Substitutions in a minibinder against BsSco

A proline in a loop between a helix and a strand marks the binding site on BsSco, with an isoleucine, a glutamine and several lysines nearby. All structures and binding effects described here are computed, and none is measured.

Target sequence: MKMKFGFSLLLILLISAGCGSKDVEELSAINQHGEQVSVPKEYAGDYWVADFIFTNCETVCPPMTGNMSRLQAQLQEEGLDIQLVSVSVDPENDTQDKLLAFAENYQPDFEHWDFLTGYSYQDVKEWSIKSFQSPVKKMEDSNQVAHGTSFFLVGPDGNIQETYSGTKADSVTKIVEDLKKLKE

Starting binder sequence: QLLYLSDEELIELIEEARELFNASGDPDAFETFLDNLLAYFGDVYSYDDLRDVVEEFLEDLDDDDQ

Predicted starting complex, target first:
């Protein structure tokens, strides 16, 4: 009888240790200024918003990055200093200088917006899939990379709070409303 | 310009994601991944079509064991 209680308690602990998580895994990166960034540690302690981009993207990245720019402007109007993080899925092509040139088309405030590279394609592909459930696949017959088109709201502990369409302009209003509620 | 993955590239991506999520033990993560694929492909694949494509391809790979 007493051994059953000890066995049951041990089994409960093992099950708890095996629970899945939506925590963002570690990624060692370099930003558009060549500065080292360790994700999510660099952004710990506040909310941040992430997306996936690359500089040769001719389809979804312009509207997505335009929406990120509008998000930054509206957050600043609300007095919210929220970090934005745009992660390159084509890091072998996307140098710091290319990311900087890409970003400058969107009037960024770089104090609160990082554009990341400095890892391998395979590393960011696995990181995106595992942490964000977001697809990444390089196309064999082009210079294009298929990637997820969502914005991800990440909490102070590196856990994903909410996902929004990155291509829909009304996502900007929704993110601002949600952040106002979360930060009171 | 066509920005679609080939069927083979799509299956490879889905199989890679399935393996990663099996290692983590989070079955809901794979469904979330498929939803994110649908957001990218919008007009090409439904959620059920993506699942059917993966299941048929995996069956073809495993038929020798039947």
């Amino acid at each position: 009888m007493k051994m059953k209680f000890g066995f049951s308690l041990l089994l409960i602990l093992l099950i708890s240790a095996g629970c899945g998580s939506k925590d963002v895994e570690e990624l060692s990166a370099i930003n558009q200024h060549g500065e080292q960034v360790s994700v999510p540690k660099e952004y710990a302690g506040d909310y941040w918003v992430a997306d996936f981009i690359f500089t040769n993207c001719e389809t979804v990245c312009p509207p997505m990055t335009g929406n990120m720019s509008r998000l930054q402007a509206q957050l600043q109007e609300e007095g919210l200093d929220i970090q934005l993080v745009s992660v390159s899925v084509d890091p072998e092509n996307d140098t710091q200088d290319k990311l900087l040139a890409f970003a400058e088309n969107y009037q960024p405030d770089f104090e609160h917006w990082d554009f990341l590279t400095g890892y391998s394609y395979q590393d960011v592909k696995e990181w995106s899939i595992k942490s964000f459930q977001s697809p990444v696949k390089k196309m064999e017959d082009s210079n294009q990379v298929a990637h997820g088109t969502s914005f991800f709201l990440v909490g102070p502990d590196g856990n994903i709070q909410e996902t929004y369409s990155g291509t829909k302009a009304d996502s900007v209003t929704k993110i601002v409303e949600d952040l106002k509620k979360l930060k009171e | 310009q066509l920005l679609y993955l080939s069927d083979e590239e799509l299956i490879e991506l889905i199989e890679e994601a399935r393996e990663l999520f099996n290692a983590s033990g989070d079955p809901d993560a794979f469904e979330t991944f498929l939803d994110n694929l649908l957001a990218y492909f919008g007009d090409v694949y439904s959620y059920d079509d993506l699942r059917d494509v993966v299941e048929e391809f995996l069956e073809d790979l495993d038929d020798d064991d039947q």

The binder has 66 residues, with an N-terminal loop and two helices facing the target. Each candidate is made from and compared with the incumbent, the best design so far. Substitutions are always in the binder.

Candidate 1. Leucine 5 to lysine, alanine 17 to isoleucine and aspartate 26 to glycine render the binder far less potent in prediction. No reliable pose emerges. Loop residue Leu5 ordinarily rests against target Lys137, Met139 and Ala146, so a lysine there may be repelled by Lys137. The other two positions only graze the target.

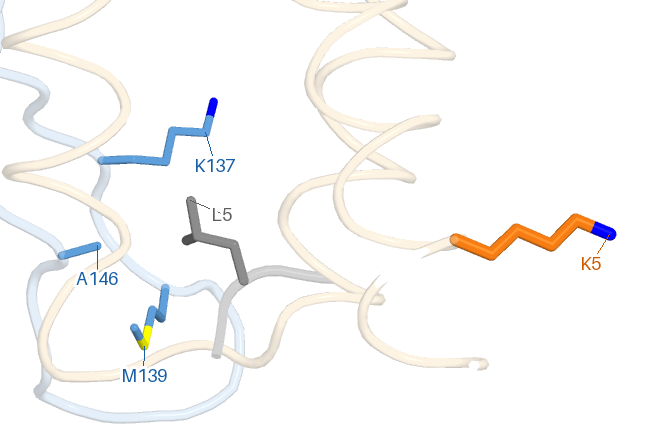
Leucine 5 to lysine, overlaid on the earlier pose near target Lys137, Met139 and Ala146, with the old side chain gray, the new one orange and target residues blue. The close-ups each come from a single predicted structure, whose polar contacts are dashed; some don't hold up in repeat predictions, and the text doesn't count them.

Candidate 2. With alanine 17 to tyrosine, phenylalanine 21 to threonine and aspartate 26 to glutamine, the binder is predicted to bind much more loosely. Its placement is uncertain. In the first helix, threonine probably cannot replace the Phe21 ring against target Ile129 and Gln133, while Tyr17 may crowd Ile129.

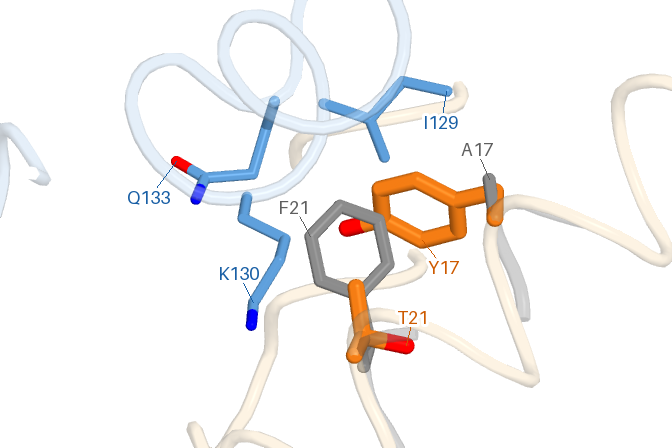
Alanine 17 to tyrosine and phenylalanine 21 to threonine, with target Ile129, Lys130 and Gln133.

Candidate 3. Glutamate 9 to histidine, leucine 13 to tyrosine and phenylalanine 33 to isoleucine probably leave predicted binding far weaker. The complex cannot be modelled with confidence. In the incumbent, Glu9 and Leu13 lie against target Lys137, and Glu9 hydrogen-bonds to the target's Glu140 backbone. Phe33, in the second helix, covers target Ile129 and Gln133 through Pro135. Disturbing either patch could explain the loss.

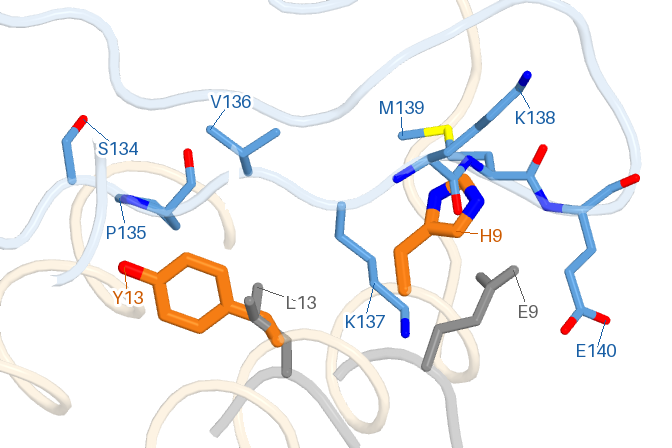
Leucine 13 to tyrosine and glutamate 9 to histidine, overlaid on the earlier pose along target Ser134 to Glu140.

Candidate 4. Against the incumbent, the variant with tyrosine 4 to phenylalanine, glutamate 16 to arginine and phenylalanine 33 to tryptophan ranks far lower for predicted binding. It finds no dependable pose. Arg16 puts a positive charge where glutamate paired with target Lys125, and tryptophan may be too bulky for the Phe33 site.

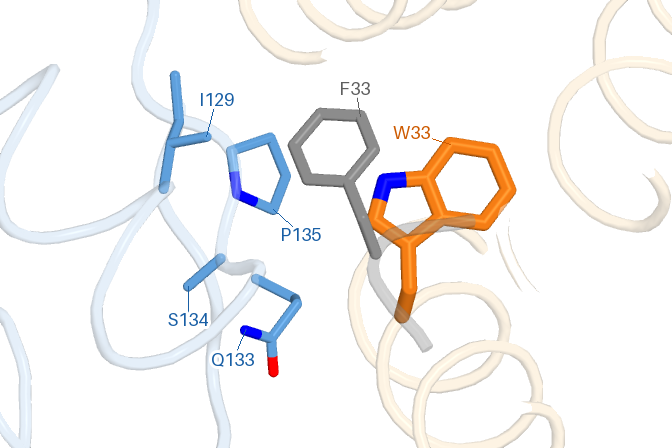
Phenylalanine 33 to tryptophan, with target Ile129, Gln133, Ser134 and Pro135.

Candidate 5. The changes are tyrosine 4 to tryptophan, alanine 29 to glycine and tyrosine 40 to valine, and the predicted hold is tighter. Val40, in the second helix, sits against target Pro135 and Gly148, whereas tyrosine met Ala146 and His147. Gly29 eases off target Gln133, Trp4 still only brushes Met139, and binder Phe21 now reaches target Lys130. Smaller side chains may let the helices settle better. This candidate becomes the incumbent.

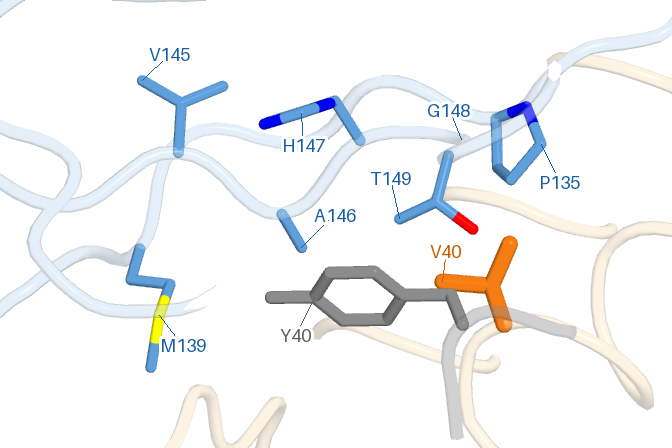
Tyrosine 40 to valine, with target Pro135 and Ala146 to Thr149.

Candidate 6. Glutamate 9 to asparagine, valine 40 to lysine and phenylalanine 41 to isoleucine render the binder far less potent in the model. The pose shifts. Asn9 stays against target Lys137 but loses the Glu140 backbone bond, and Ile41 gives up the ring's contact with target Ala146. Lys40 trades target Pro135 and Gly148 for a hydrogen bond to Thr149, which apparently does not compensate.

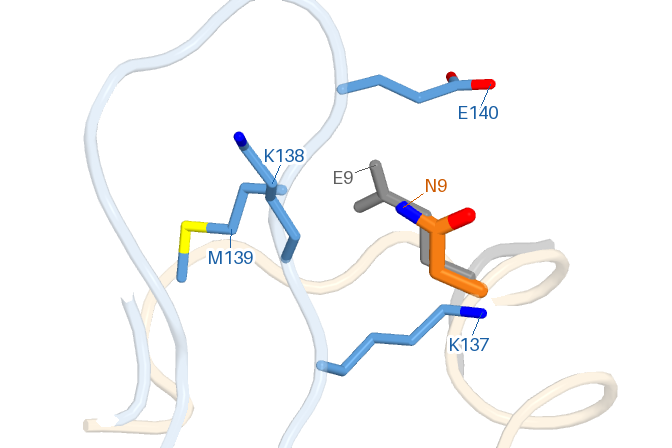
Glutamate 9 to asparagine, with target Lys137 to Glu140.

Candidate 7. For glutamate 12 to proline, leucine 20 to arginine and valine 40 to isoleucine, the prediction is much looser binding. No convincing pose results. Proline removes a salt bridge to target Lys137 and probably disrupts the first helix. Arg20 brings charge to where leucine covered target Glu126, Ile129 and Lys130. These seem likelier causes than the conservative Ile40.

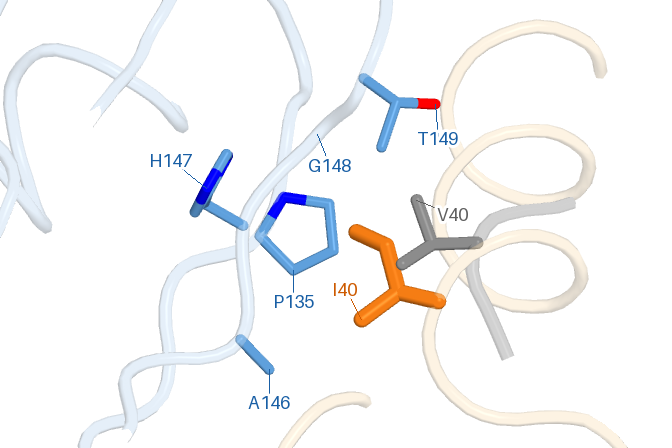
Valine 40 to isoleucine, with target Pro135 and Ala146 to Thr149.

Candidate 8. Phenylalanine 21 to glutamine, phenylalanine 33 to methionine and leucine 37 to valine are expected to leave the binder binding far less tightly. Its position is again unresolved. Both rings around target Ile129 and Gln133 are gone, and the side chain that met Pro135 is shortened, plausibly dismantling the nonpolar center of the interface.

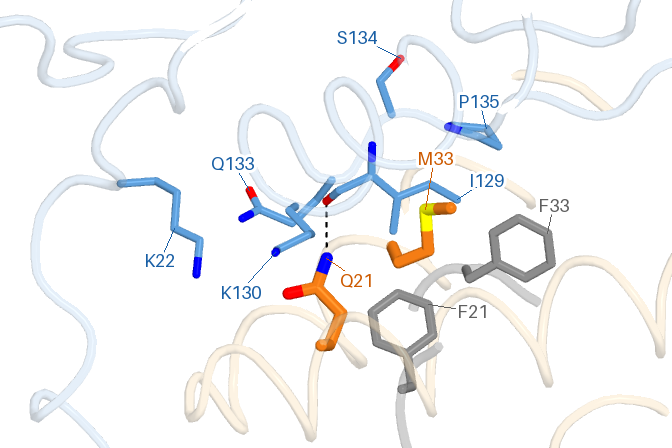
Phenylalanine 33 to methionine and phenylalanine 21 to glutamine, with target Ile129, Lys130, Gln133 and Pro135.

Candidate 9. The variant with leucine 3 to isoleucine, leucine 13 to methionine and phenylalanine 21 to glutamine ranks far below the incumbent in computed binding. In a shifted pose, Ile3 settles on target Met139 and Ala146, and Met13 adds Pro135. However, Gln21 exchanges the ring's broad packing for a hydrogen bond to the target's Ile129 backbone, and binder Glu9 loses its bond to target Glu140. These losses appear to dominate.

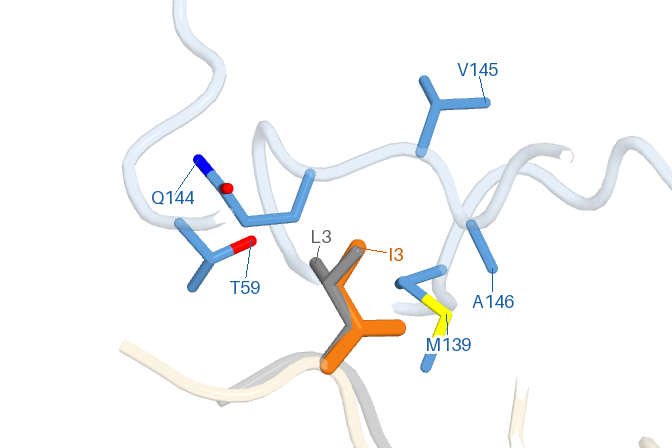
Leucine 3 to isoleucine, with target Thr59, Met139 and Gln144 to Ala146.

Candidate 10. The changes are leucine 2 to arginine, glutamate 12 to aspartate and glycine 42 to alanine, and the computed hold is tighter. The pose shifts. Where Leu2 only skimmed target Thr59, Arg2 lies along Met139 and hydrogen-bonds to the Glu140 backbone, possibly anchoring the binder's N-terminal loop. Asp12 gives up the salt bridge to target Lys137 but also the proximity to like-charged Glu140. Ala42 makes no lasting contact and may steady its helix. Binder Val40 and Asp43 gain target Thr149. This candidate becomes the incumbent.

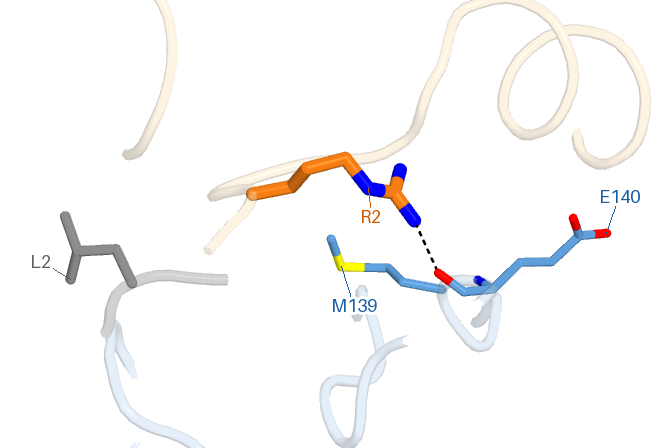
Leucine 2 to arginine, with the old binder overlaid on the new pose beside target Met139 and Glu140.

Candidate 11. Leucine 3 to glycine, aspartate 26 to tyrosine and asparagine 36 to leucine render the binder far less potent by prediction. No trustworthy pose remains. Tyrosine cannot keep the Asp26 salt bridge to target Lys22, nor can leucine supply the Asn36 side-chain hydrogen bond to the target's Gln133 backbone. Gly3 may also slacken the loop.

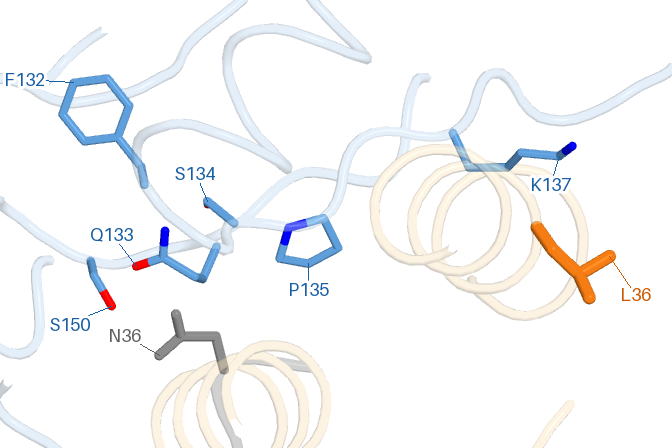
Asparagine 36 to leucine, overlaid on the earlier pose near target Phe132 to Pro135.

Candidate 12. With arginine 2 to asparagine, aspartate 12 to leucine and phenylalanine 21 to isoleucine, modelled binding is looser. Asn2 lacks the bond to the target's Glu140 backbone and scarcely reaches Met139. Ile21 keeps target Ile129 but loses Lys130 and Gln133. Position 12 remains marginal, so reduced reach at the other two is the likelier explanation.

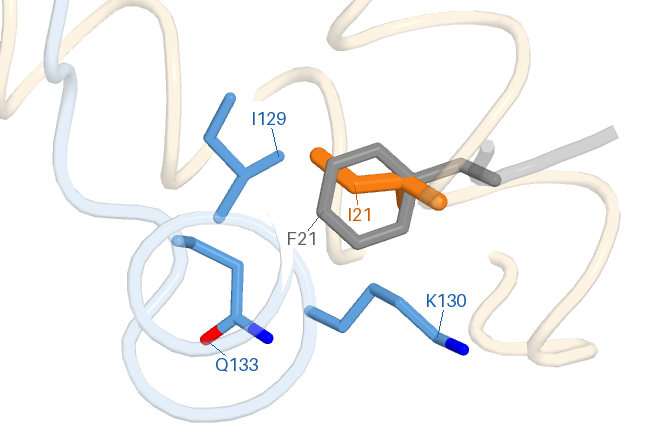
Phenylalanine 21 to isoleucine, with target Ile129, Lys130 and Gln133.

Candidate 13. Valine 40 to leucine, aspartate 43 to glutamate and aspartate 48 to glutamine probably leave the binder binding more tightly, according to the model. Leu40 rests on target His147 instead of Gly148 and Thr149. Glu43, one carbon longer than aspartate, hydrogen-bonds to both target Thr149 and Thr167 rather than Thr149 alone, a plausible source of the gain. Gln48 has no stable contact, while binder Tyr47 now meets target Thr59. This candidate becomes the incumbent.

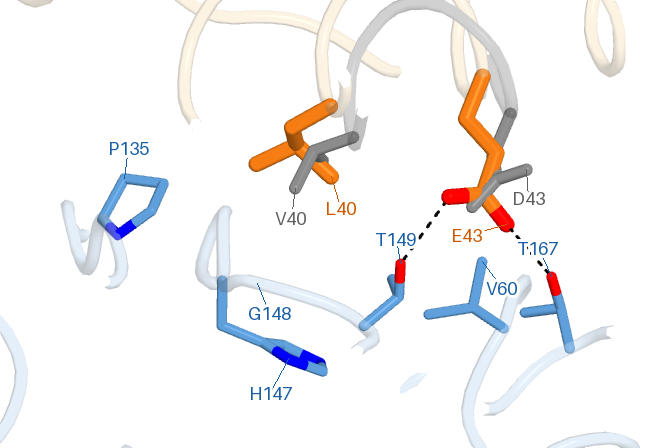
Valine 40 to leucine and aspartate 43 to glutamate, with target His147, Gly148, Thr149 and Thr167.

Candidate 14. Compared with the incumbent, the variant with aspartate 12 to glutamate, valine 44 to isoleucine and glutamate 55 to glutamine ranks about equally for predicted binding. Glu12 restores the salt bridge to target Lys137, Ile44 grazes Thr59 and Val60, and Gln55 makes no steady contact. The bridge may be too exposed to add much. The incumbent stays.

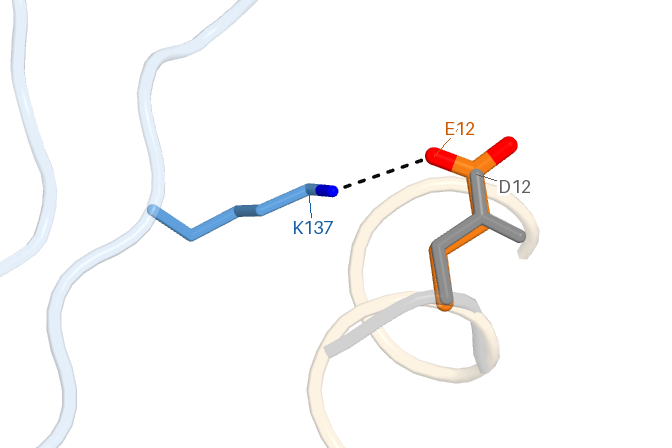
Aspartate 12 to glutamate, with target Lys137.

Candidate 15. The changes are aspartate 12 to glutamate, serine 24 to aspartate and valine 44 to isoleucine, and the predicted hold is about the same. Glu12 and Asp24 pair with target Lys137 and Lys130, but also approach target Glu140 and Glu25, respectively, so attraction and repulsion may cancel. Ile44 again touches only lightly, and binder Tyr47 loses target Thr59. The incumbent stays.

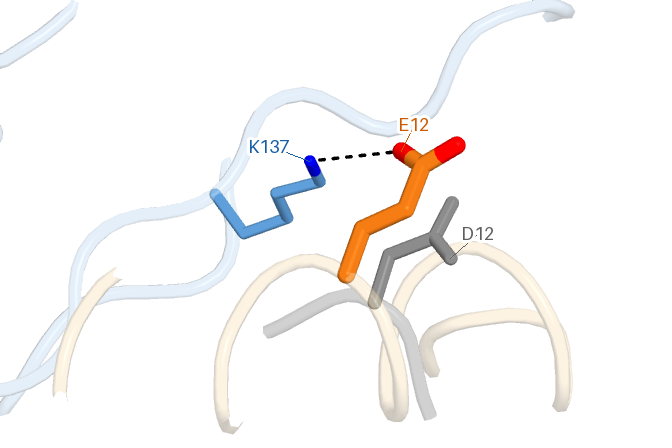
Aspartate 12 to glutamate, shown beside target Lys137.

Candidate 16. Leucine 3 to phenylalanine, leucine 5 to proline and glutamate 9 to histidine render the binder far less potent in prediction. The pose moves. Phe3 gains packing on target Met139 and Gln144, but Pro5 trades Lys137 and Ala146 for Met139, and His9 loses the Glu140 backbone bond. Binder Leu13 leaves target Lys137 and binder Glu43 loses its bond to Thr167, suggesting that the disturbance spreads across the interface.

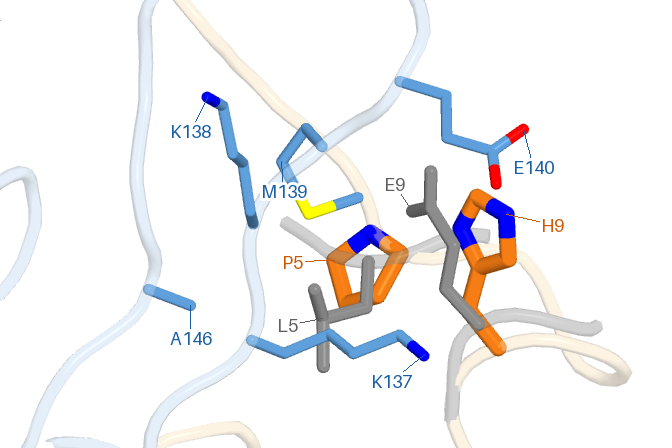
Glutamate 9 to histidine and leucine 5 to proline, with target Lys137 to Glu140 and Ala146.

The best design is candidate 13, which accumulates the substitutions of candidates 5, 10 and 13. Its predicted binding is far better than that of the start, and its interface is modelled with confidence.

Final binder sequence: QRLWLSDEELIDLIEEARELFNASGDPDGFETFLDNLLALFAEVYSYQDLRDVVEEFLEDLDDDDQ

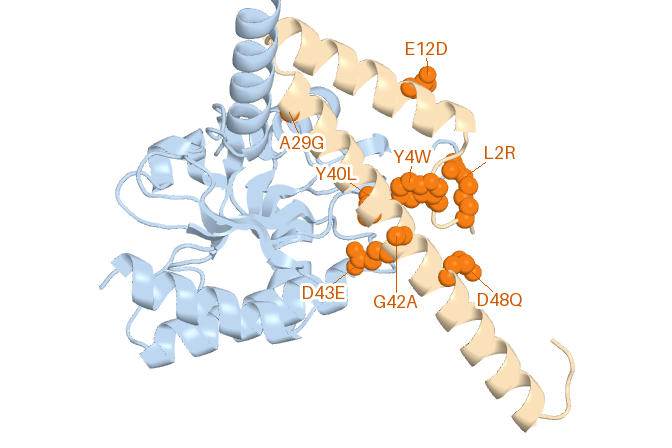
The final complex, with the target pale blue, the binder pale orange and side chains that differ from the start as orange spheres.

Because substitutions came in threes, the preferences at single positions are inferences. The predictions favor a nonpolar center of binder Leu20, Phe21, Phe33 and Leu37 over target Ile129, Gln133 and Pro135, with Leu5 and Leu13 against Lys137. Every candidate replacing either of those phenylalanines fares worse. Position 40 accommodates valine or leucine, although isoleucine appears in a much poorer candidate.

Around this center, the predictions favor polar side chains with the right reach: binder Arg2 and Glu9 to the target's Glu140 backbone, Asn36 to the Gln133 backbone, and Glu43 to Thr149 and Thr167. Acidic residues at binder positions 16 and 26 complement target Lys125 and Lys22. The predictions disfavor positive charges facing the target's lysines, proline at positions 5 and 12, and polar replacements in the center, while extra salt bridges from positions 12 and 24 bring no evident gain.